Side-chain changes in a nanobody against an EfeO-type cupredoxin-like domain

The nanobody covers a surface of strands and loops on an EfeO-type cupredoxin-like domain-containing protein, where tyrosines and aliphatic side chains lie alongside several arginines. All structures and outcomes described here are predictions from a model, and none has been checked by experiment.

Target sequence: MIQKMLWIALAAIALLAGNALAQNSGTVTIALAARNSAFDRETITVPAGARVIIHFENRDRIPHNVSVYENGRAVKVIYYGRIINGLQDVQYEFTAPAQPGTHFFRCDLHPRGMIGDFVVE

Starting nanobody: QVQLQESGGGLEQPGGSLRLSCATSGVNFNAYLMGWYRQAPGKQRELVATFVIFGNIYYADFVEGRFTISRDNAKNTVYLQMNGLRPEDTAVYYCHAQTLFRDDDDDGDYWGQGTQVTVSS

Computed backbone of the complex, before any changes:
């Protein structure tokens, strides 16, 4: 009887901990800029499940965007950021993946030269 | 191997129309970002119009609704319909293909030879 009640209590604690983590992922605000067809950081790191806000400033006179993609056998779009014209800024908002992993972000117009790591912890 | 060949340029009067074609080989339109750039003498090459993810299309602001990008998958051809031509549209127009996602085995950045569009003043 005591061992059975202990196992039930452990299972309940695990469920509450899981829910608390999801509820407390919070919001992360990232400042990101483009200049000379390059981002001003190579890595974005966010908590799993976080509400991500990227304040993207385009300091070039040519258009750019920021999109986020899941690494894997079949590459999937996490977030498509609309393309903005030169010398403009935008706020992108999305939910980070629920599972930790290393993914990537890029400008879709410059996928070879404007790419960085999008790390979910 | 990706090959791109433009045609359809020429001399036009203001207000006139031209239809540019880009014949492609080695391009899977689901795996490549296809677009048109232009370069006037003494200017940097600039994006005119391009397909983006989710079936969306980007047009530069200077297009002002005058140009339409399209494609024919059965003919492996991308088009730029240019209406309401202006002297400022005078440039070499380039077809461009790049991989939608980075691939270790594919540099993913291909240009045609260009086709001259000249609009008389």
């Amino acid at each position: 009887m005591i061992q059975k009640m202990l196992w039930i209590a452990l299972a309940a604690i695990a469920l509450l901990a899981g829910n608390a983590l999801a509820q407390n992922s919070g919001t992360v605000t990232i400042a990101l800029a483009a200049r000379n067809s390059a981002f001003d950081r190579e890595t974005i790191t966010v908590p799993a499940g976080a509400r991500v806000i990227i304040h993207f400033e385009n300091r070039d006179r040519i258009p750019h965007n920021v999109s986020v993609y899941e690494n894997g056998r079949a590459v999937k779009v996490i977030y498509y950021g609309r393309i903005i014209n030169g010398l403009q800024d935008v706020q992108y908002e999305f939910t980070a993946p629920a599972q930790p992993g290393t993914h990537f972000f890029r400008c879709d117009l410059h996928p070879r030269g404007m790419i960085g790591d999008f790390v979910v912890e | 191997q990706v090959q791109l060949q433009e045609s359809g340029g020429g001399l036009e009067q203001p207000g006139g129309s031209l239809r540019l074609s880009c014949a492609t080989s080695g391009v899977n339109f689901n795996a490549y970002l296809m677009g048109w750039y232009r370069q006037a003498p003494g200017k940097q090459r600039e994006l005119v119009a391009t397909f983006v993810i989710f079936g969306n299309i980007y047009y530069a602001d200077f297009v002002e609704g005058r140009f339409t990008i399209s494609r024919d998958n059965a003919k492996n051809t991308v088009y730029l319909q240019m209406n309401g031509l202006r002297p400022e549209d005078t440039a070499v127009y380039y077809c461009h293909a790049q991989t939608l996602f980075r691939d270790d085995d594919d540099d993913g950045d291909y240009w045609g030879q260009g086709t001259q569009v000249t609009v008389s003043s």

Numbering is sequential along each chain and follows no antibody scheme. At the start, the binder's CDR2 loop rests on target Pro63, Val77, Tyr80 and Ile83, while CDR3 hydrogen-bonds to target Arg106, Leu109 and Arg112. In the binder's framework, Leu47 meets target Leu109 and Asp61 hydrogen-bonds to target Asn85.

Step 1. Val52Ile in CDR2, with Arg102Lys and Asp109Gly in CDR3, gives a large predicted loss against the starting design. Binder Arg102 originally lies against target Ile115, while the other two residues only graze the target. The variant cannot be placed reliably on the target, so contacts do not reveal which change is responsible. None is kept.

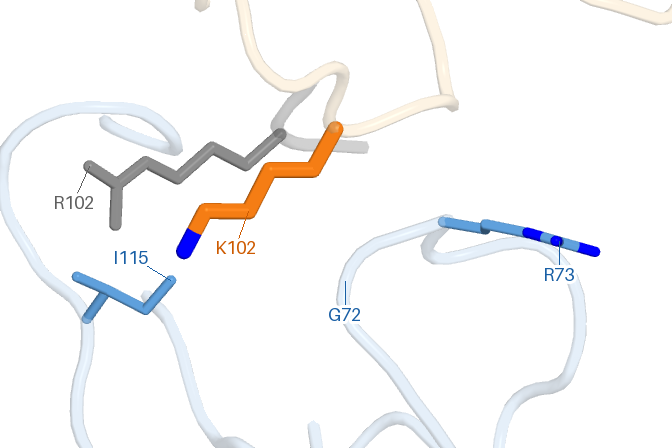
Arg102Lys near target Gly72, Arg73 and Ile115, with the old side chain in gray, the new one in orange and target residues in blue. In every panel, a dashed line is a polar contact in that particular model; only those that persist from model to model count as bonds in the text.

Step 2. Phe54Val in CDR2, with Phe101Tyr and Asp109Ile in CDR3, is predicted to be tolerated, without gain. The shorter Val54 loses target Val77. Tyr101 keeps target Val75 and trades target Tyr69 for Arg73 and Ala74, and a hydrogen bond to target Arg112 now comes from its backbone instead of that of binder Asp107. These shifts may cancel out, and the starting design stays.

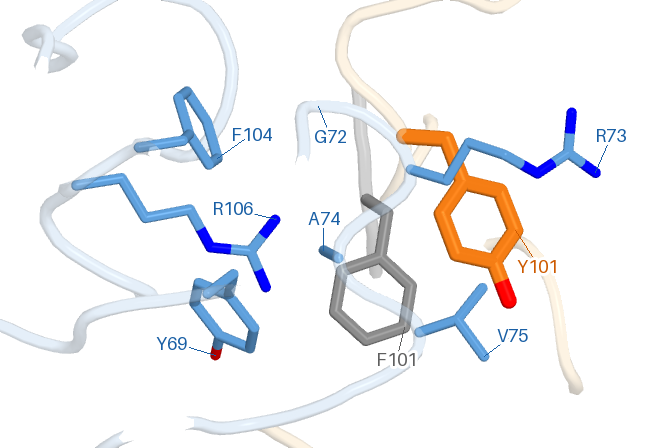
Phe101Tyr with target Tyr69, Arg73, Ala74 and Val75.

Step 3. Leu33Gln in CDR1 comes out ahead in the prediction. Leucine only brushes target Asp108 and Leu109, whereas glutamine hydrogen-bonds to the backbone of Asp108. Binder Val52 also settles against target Ile83. The amide probably helps by engaging a polar backbone group that a hydrocarbon cannot satisfy. This becomes the best design so far.

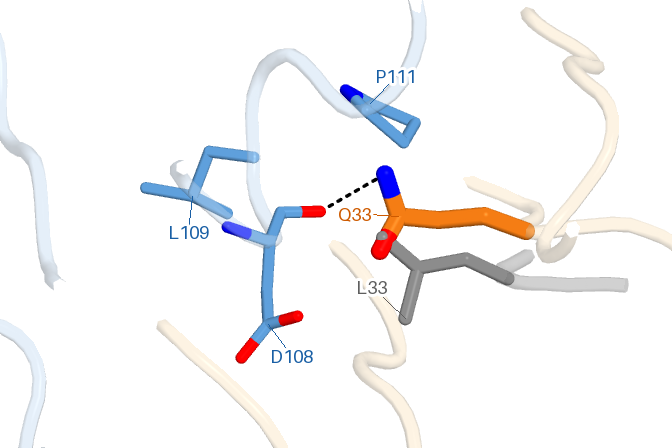
Leu33Gln beside target Asp108, Leu109 and Pro111.

Step 4. With Gln98Lys, Leu100Val and Arg102Asp in CDR3, the nanobody is predicted to bind far more weakly. Beforehand, binder Gln98 touches target Pro111 and hydrogen-bonds to the backbone of target Leu109, and the backbone of binder Leu100 bonds to target Arg106. No dependable arrangement emerges afterwards. A lysine near the target's arginines may be unfavorable, but the changes cannot be separated, and all are dropped.

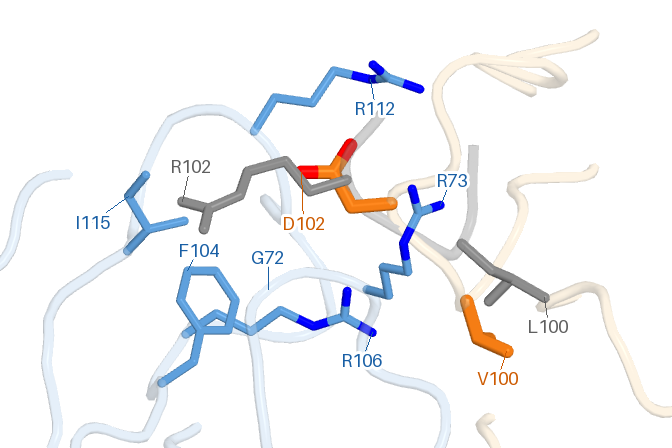
Arg102Asp and Leu100Val with target Arg73, Arg106 and Arg112.

Step 5. Tyr58Phe in CDR2, with Leu100Met and Arg102Asn in CDR3, brings a large predicted gain. Arg102 only skims the target by this stage, but Asn102 pairs backbone to backbone with target Arg73 and hydrogen-bonds to target Arg106 and the backbones of Gly72 and Pro111. A small neutral residue plausibly suits this basic patch better than another arginine. Phe58 still covers target Pro63 and Ile83, and now leans on target Asn85 instead of hydrogen-bonding to it. Met100 preserves the backbone bond to target Arg106, and binder Asp61 adds bonds to target Asn85 and Gln88. No single change can be credited, and all three are carried forward.

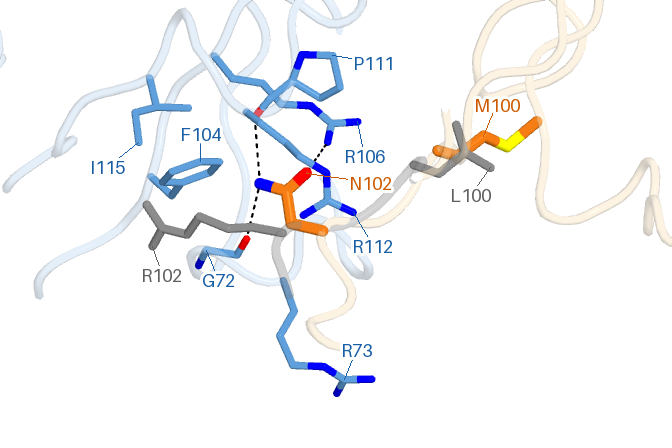
Arg102Asn and Leu100Met among target Gly72, Arg73, Arg106 and Pro111.

Step 6. Gln98Glu in CDR3 is predicted to be damaging. Both residues contact target Pro111, and glutamate adds a salt bridge to target Arg112, so the contacts alone do not explain the loss. One possibility is that removing water from the carboxylate costs more than the ion pair returns. Gln98 stays.

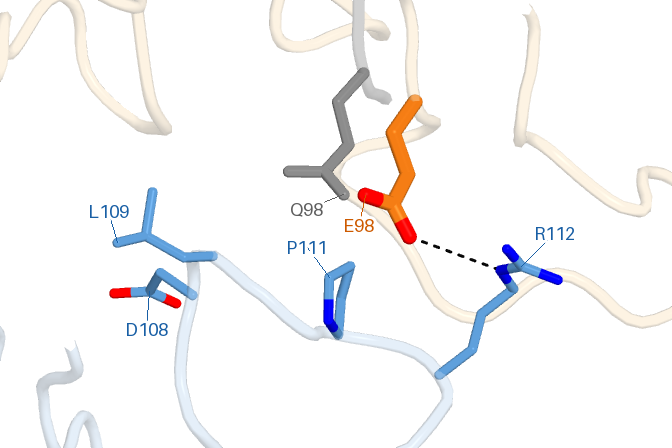
Gln98Glu beside target Asp108, Leu109, Pro111 and Arg112.

Step 7. Asn102Phe in CDR3 comes out behind the best design so far in the prediction. The ring lies against target Pro111 and Arg112, but the asparagine's hydrogen bonds disappear, including the backbone pairing with target Arg73. The bulkier residue may displace this part of the loop, and it is not adopted.

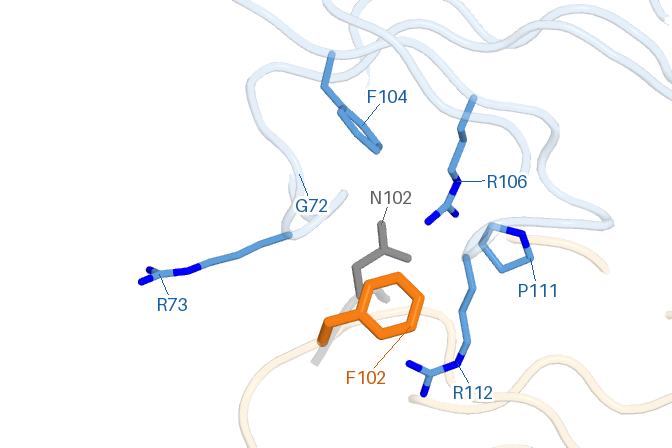
Asn102Phe with target Arg73, Arg106, Pro111 and Arg112.

Step 8. Ile53Phe in CDR2 produces a predicted loss. Isoleucine touches target Tyr69 and Tyr80, whereas phenylalanine retains only Tyr69. A new contact between binder Asp103 and target Arg73 apparently does not compensate. The site seems to suit a compact aliphatic side chain that stays on Tyr80, and the change is discarded.

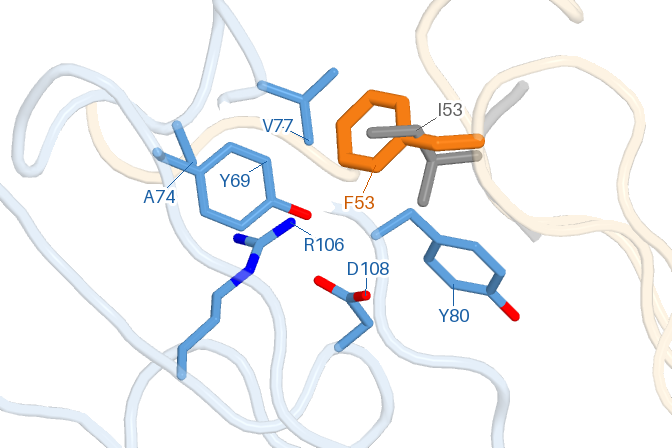
Ile53Phe near target Tyr69, Val77 and Tyr80.

Step 9. Phe54Tyr in CDR2 leaves the prediction essentially unchanged. Either ring rests on target Val77, and the added hydroxyl finds no hydrogen-bond partner on the target. Phe54 is retained.

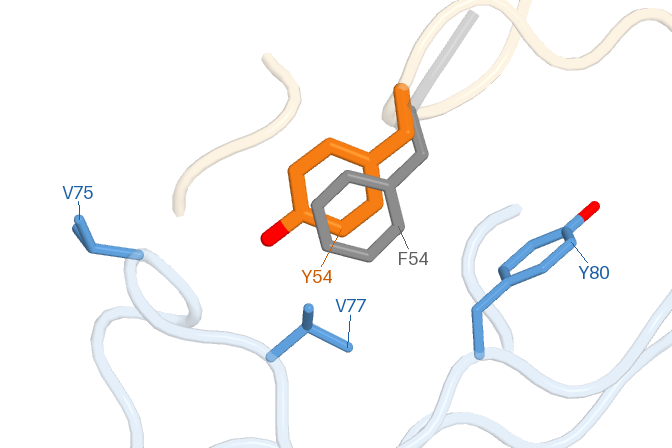
Phe54Tyr with target Val75, Val77 and Tyr80.

Step 10. The design carrying Ile53Val in CDR2 and Thr99Tyr in CDR3 is predicted to bind more tightly. Val53 holds target Tyr80 but releases target Tyr69, which binder Phe54 picks up. Tyr99, like the threonine, scarcely reaches target Pro111 and Arg112. Binder Asn102 gains contact with target Ala74 and Phe104 while losing its bond to Gly72, and binder Val52 leaves target Tyr80. The benefit may come from this wider resettling and cannot be assigned to either change. Both enter the best design so far.

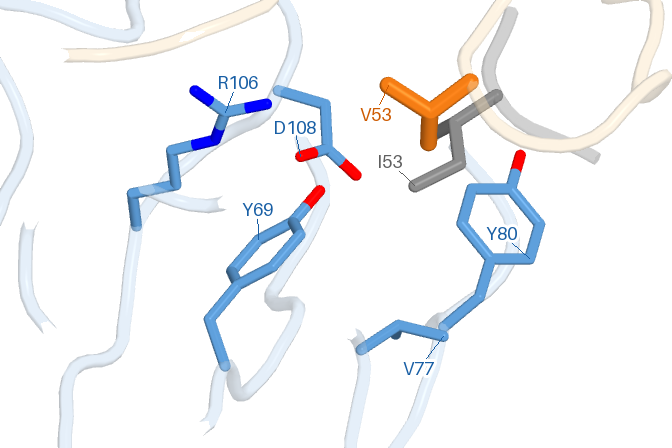
Ile53Val near target Tyr69, Val77 and Tyr80.

Step 11. Asn102Ile in CDR3 falls behind in the prediction. Isoleucine makes nonpolar contact with target Phe104, Pro111 and Ile115, but its backbone pairs with target Gly72 instead of Arg73. The hydrogen bonds to target Arg106 and Pro111 go, and binder Phe101 loses target Val75. As with phenylalanine, hydrophobic bulk appears to shift the loop. Asn102 remains.

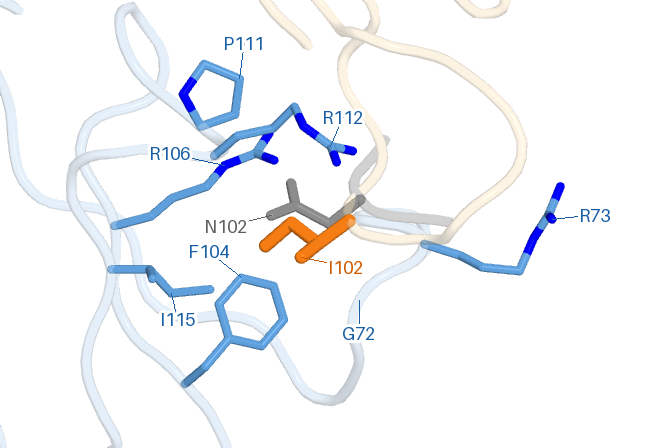
Asn102Ile among target Gly72, Arg73, Phe104, Pro111 and Ile115.

Step 12. Val52Asp and Phe58Lys in CDR2, with Gln98Lys in CDR3, are predicted to be severely damaging. The original side chains cover target Pro63, Ile83 and Pro111, and the variant has no trustworthy modelled position. Placing charges against these nonpolar residues is a likely cause, although the share of each change is unknown. The set is rejected.

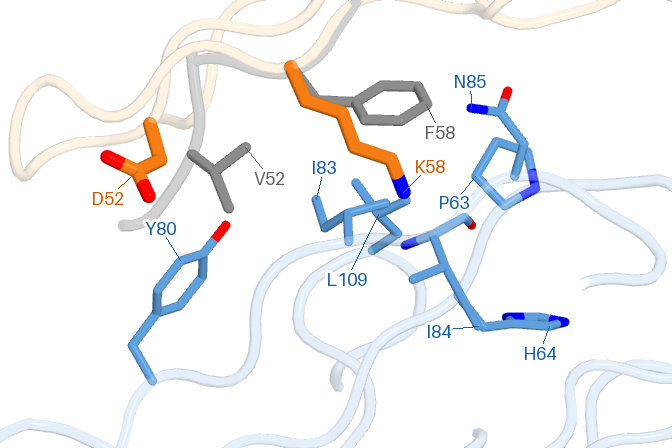
Phe58Lys and Val52Asp, laid onto the earlier design's pose, with target Pro63, Tyr80, Ile83 and Asn85.

Step 13. Val53Asn, Asn56Ile and Phe58Trp, all in CDR2, amount to a predicted loss. Asn53 leaves target Tyr80, while Ile56 maintains its predecessor's contact with that ring. Trp58 still covers target Pro63 and Ile83 and bonds to the Ile83 backbone, but no longer rests on target Asn85. Binder Asp61 loses its backbone bond to Asn85 and its bond to target Gln88, and binder Phe54 loses target Tyr69. These losses may outweigh the new contacts, and none of the changes is kept.

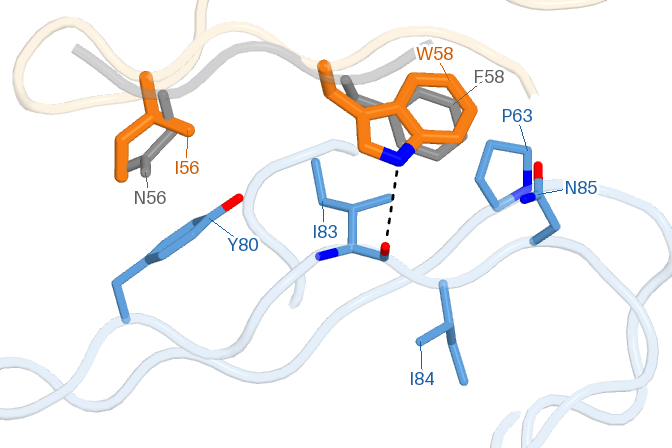
Phe58Trp and Asn56Ile with target Pro63, Tyr80, Ile83 and Asn85.

Step 14. Asn102Gly in CDR3 comes out about level in the prediction. Glycine gives up all the side-chain contacts yet keeps the backbone pairing with target Arg73, and binder Val53 gains contact with target Asp108. Since phenylalanine and isoleucine both lose that pairing and fare worse, it may matter more than the asparagine's amide does. The best design so far is unchanged.

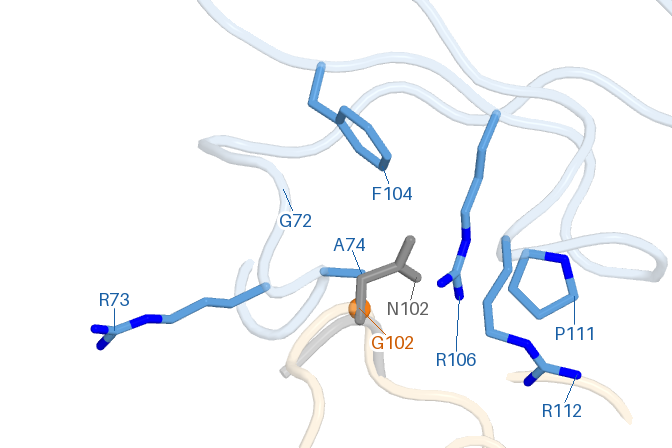
Asn102Gly near target Arg73, Ala74, Phe104, Arg106 and Pro111.

Step 15. Gln98Met in CDR3 is predicted to be tolerated, with no advantage. Methionine stays on target Pro111 and replaces the hydrogen bond to target Leu109 with nonpolar contact. Taken with the glutamate result, this suggests that neutrality matters more here than that bond. Gln98 is kept.

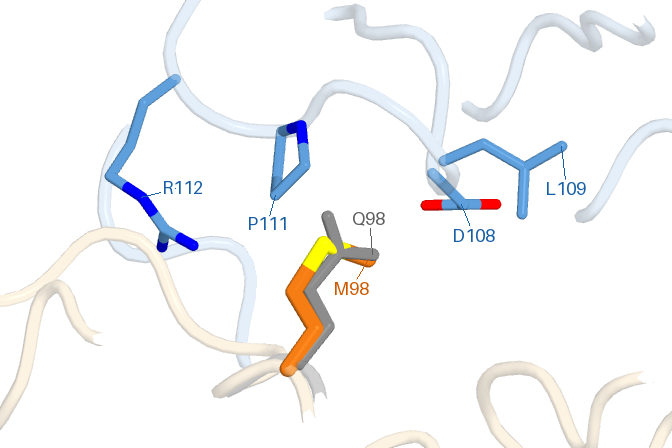
Gln98Met beside target Asp108, Leu109, Pro111 and Arg112.

The best design overall is that of step 10, which carries Leu33Gln, Ile53Val, Tyr58Phe, Thr99Tyr, Leu100Met and Arg102Asn. It shows a large predicted gain over the start, and its interface is modelled with confidence.

Final nanobody: QVQLQESGGGLEQPGGSLRLSCATSGVNFNAYQMGWYRQAPGKQRELVATFVVFGNIFYADFVEGRFTISRDNAKNTVYLQMNGLRPEDTAVYYCHAQYMFNDDDDDGDYWGQGTQVTVSS

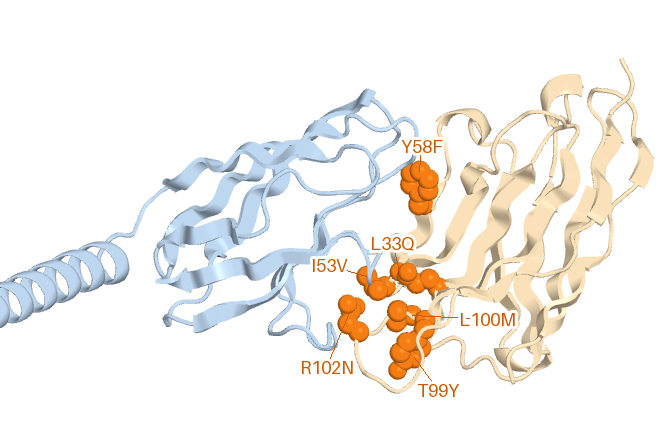
The whole final complex, with the target in pale blue, the binder in pale orange and side chains that differ from the start as orange spheres.

Against this target, the predictions favor a largely nonpolar CDR2: Val52 on target Ile83, a compact aliphatic residue at 53 on target Tyr80, phenylalanine or tyrosine at 54 on target Val77, and Phe58 over target Pro63 and Ile83. Polar anchors come from binder Gln33, bonding to the backbone of target Asp108, and binder Asp61, bonding to target Asn85 and Gln88. In CDR3, the predictions favor neutral glutamine or methionine at 98 against target Pro111, a backbone bond from 100 to target Arg106, and a small uncharged residue at 102 whose backbone can pair with target Arg73. They disfavor hydrophobic bulk at binder position 102, phenylalanine at 53 and glutamate at 98, despite its salt bridge. Aspartate at 52 and lysine at 58 or 98 also look unfavorable, although they appear only in combination with other changes.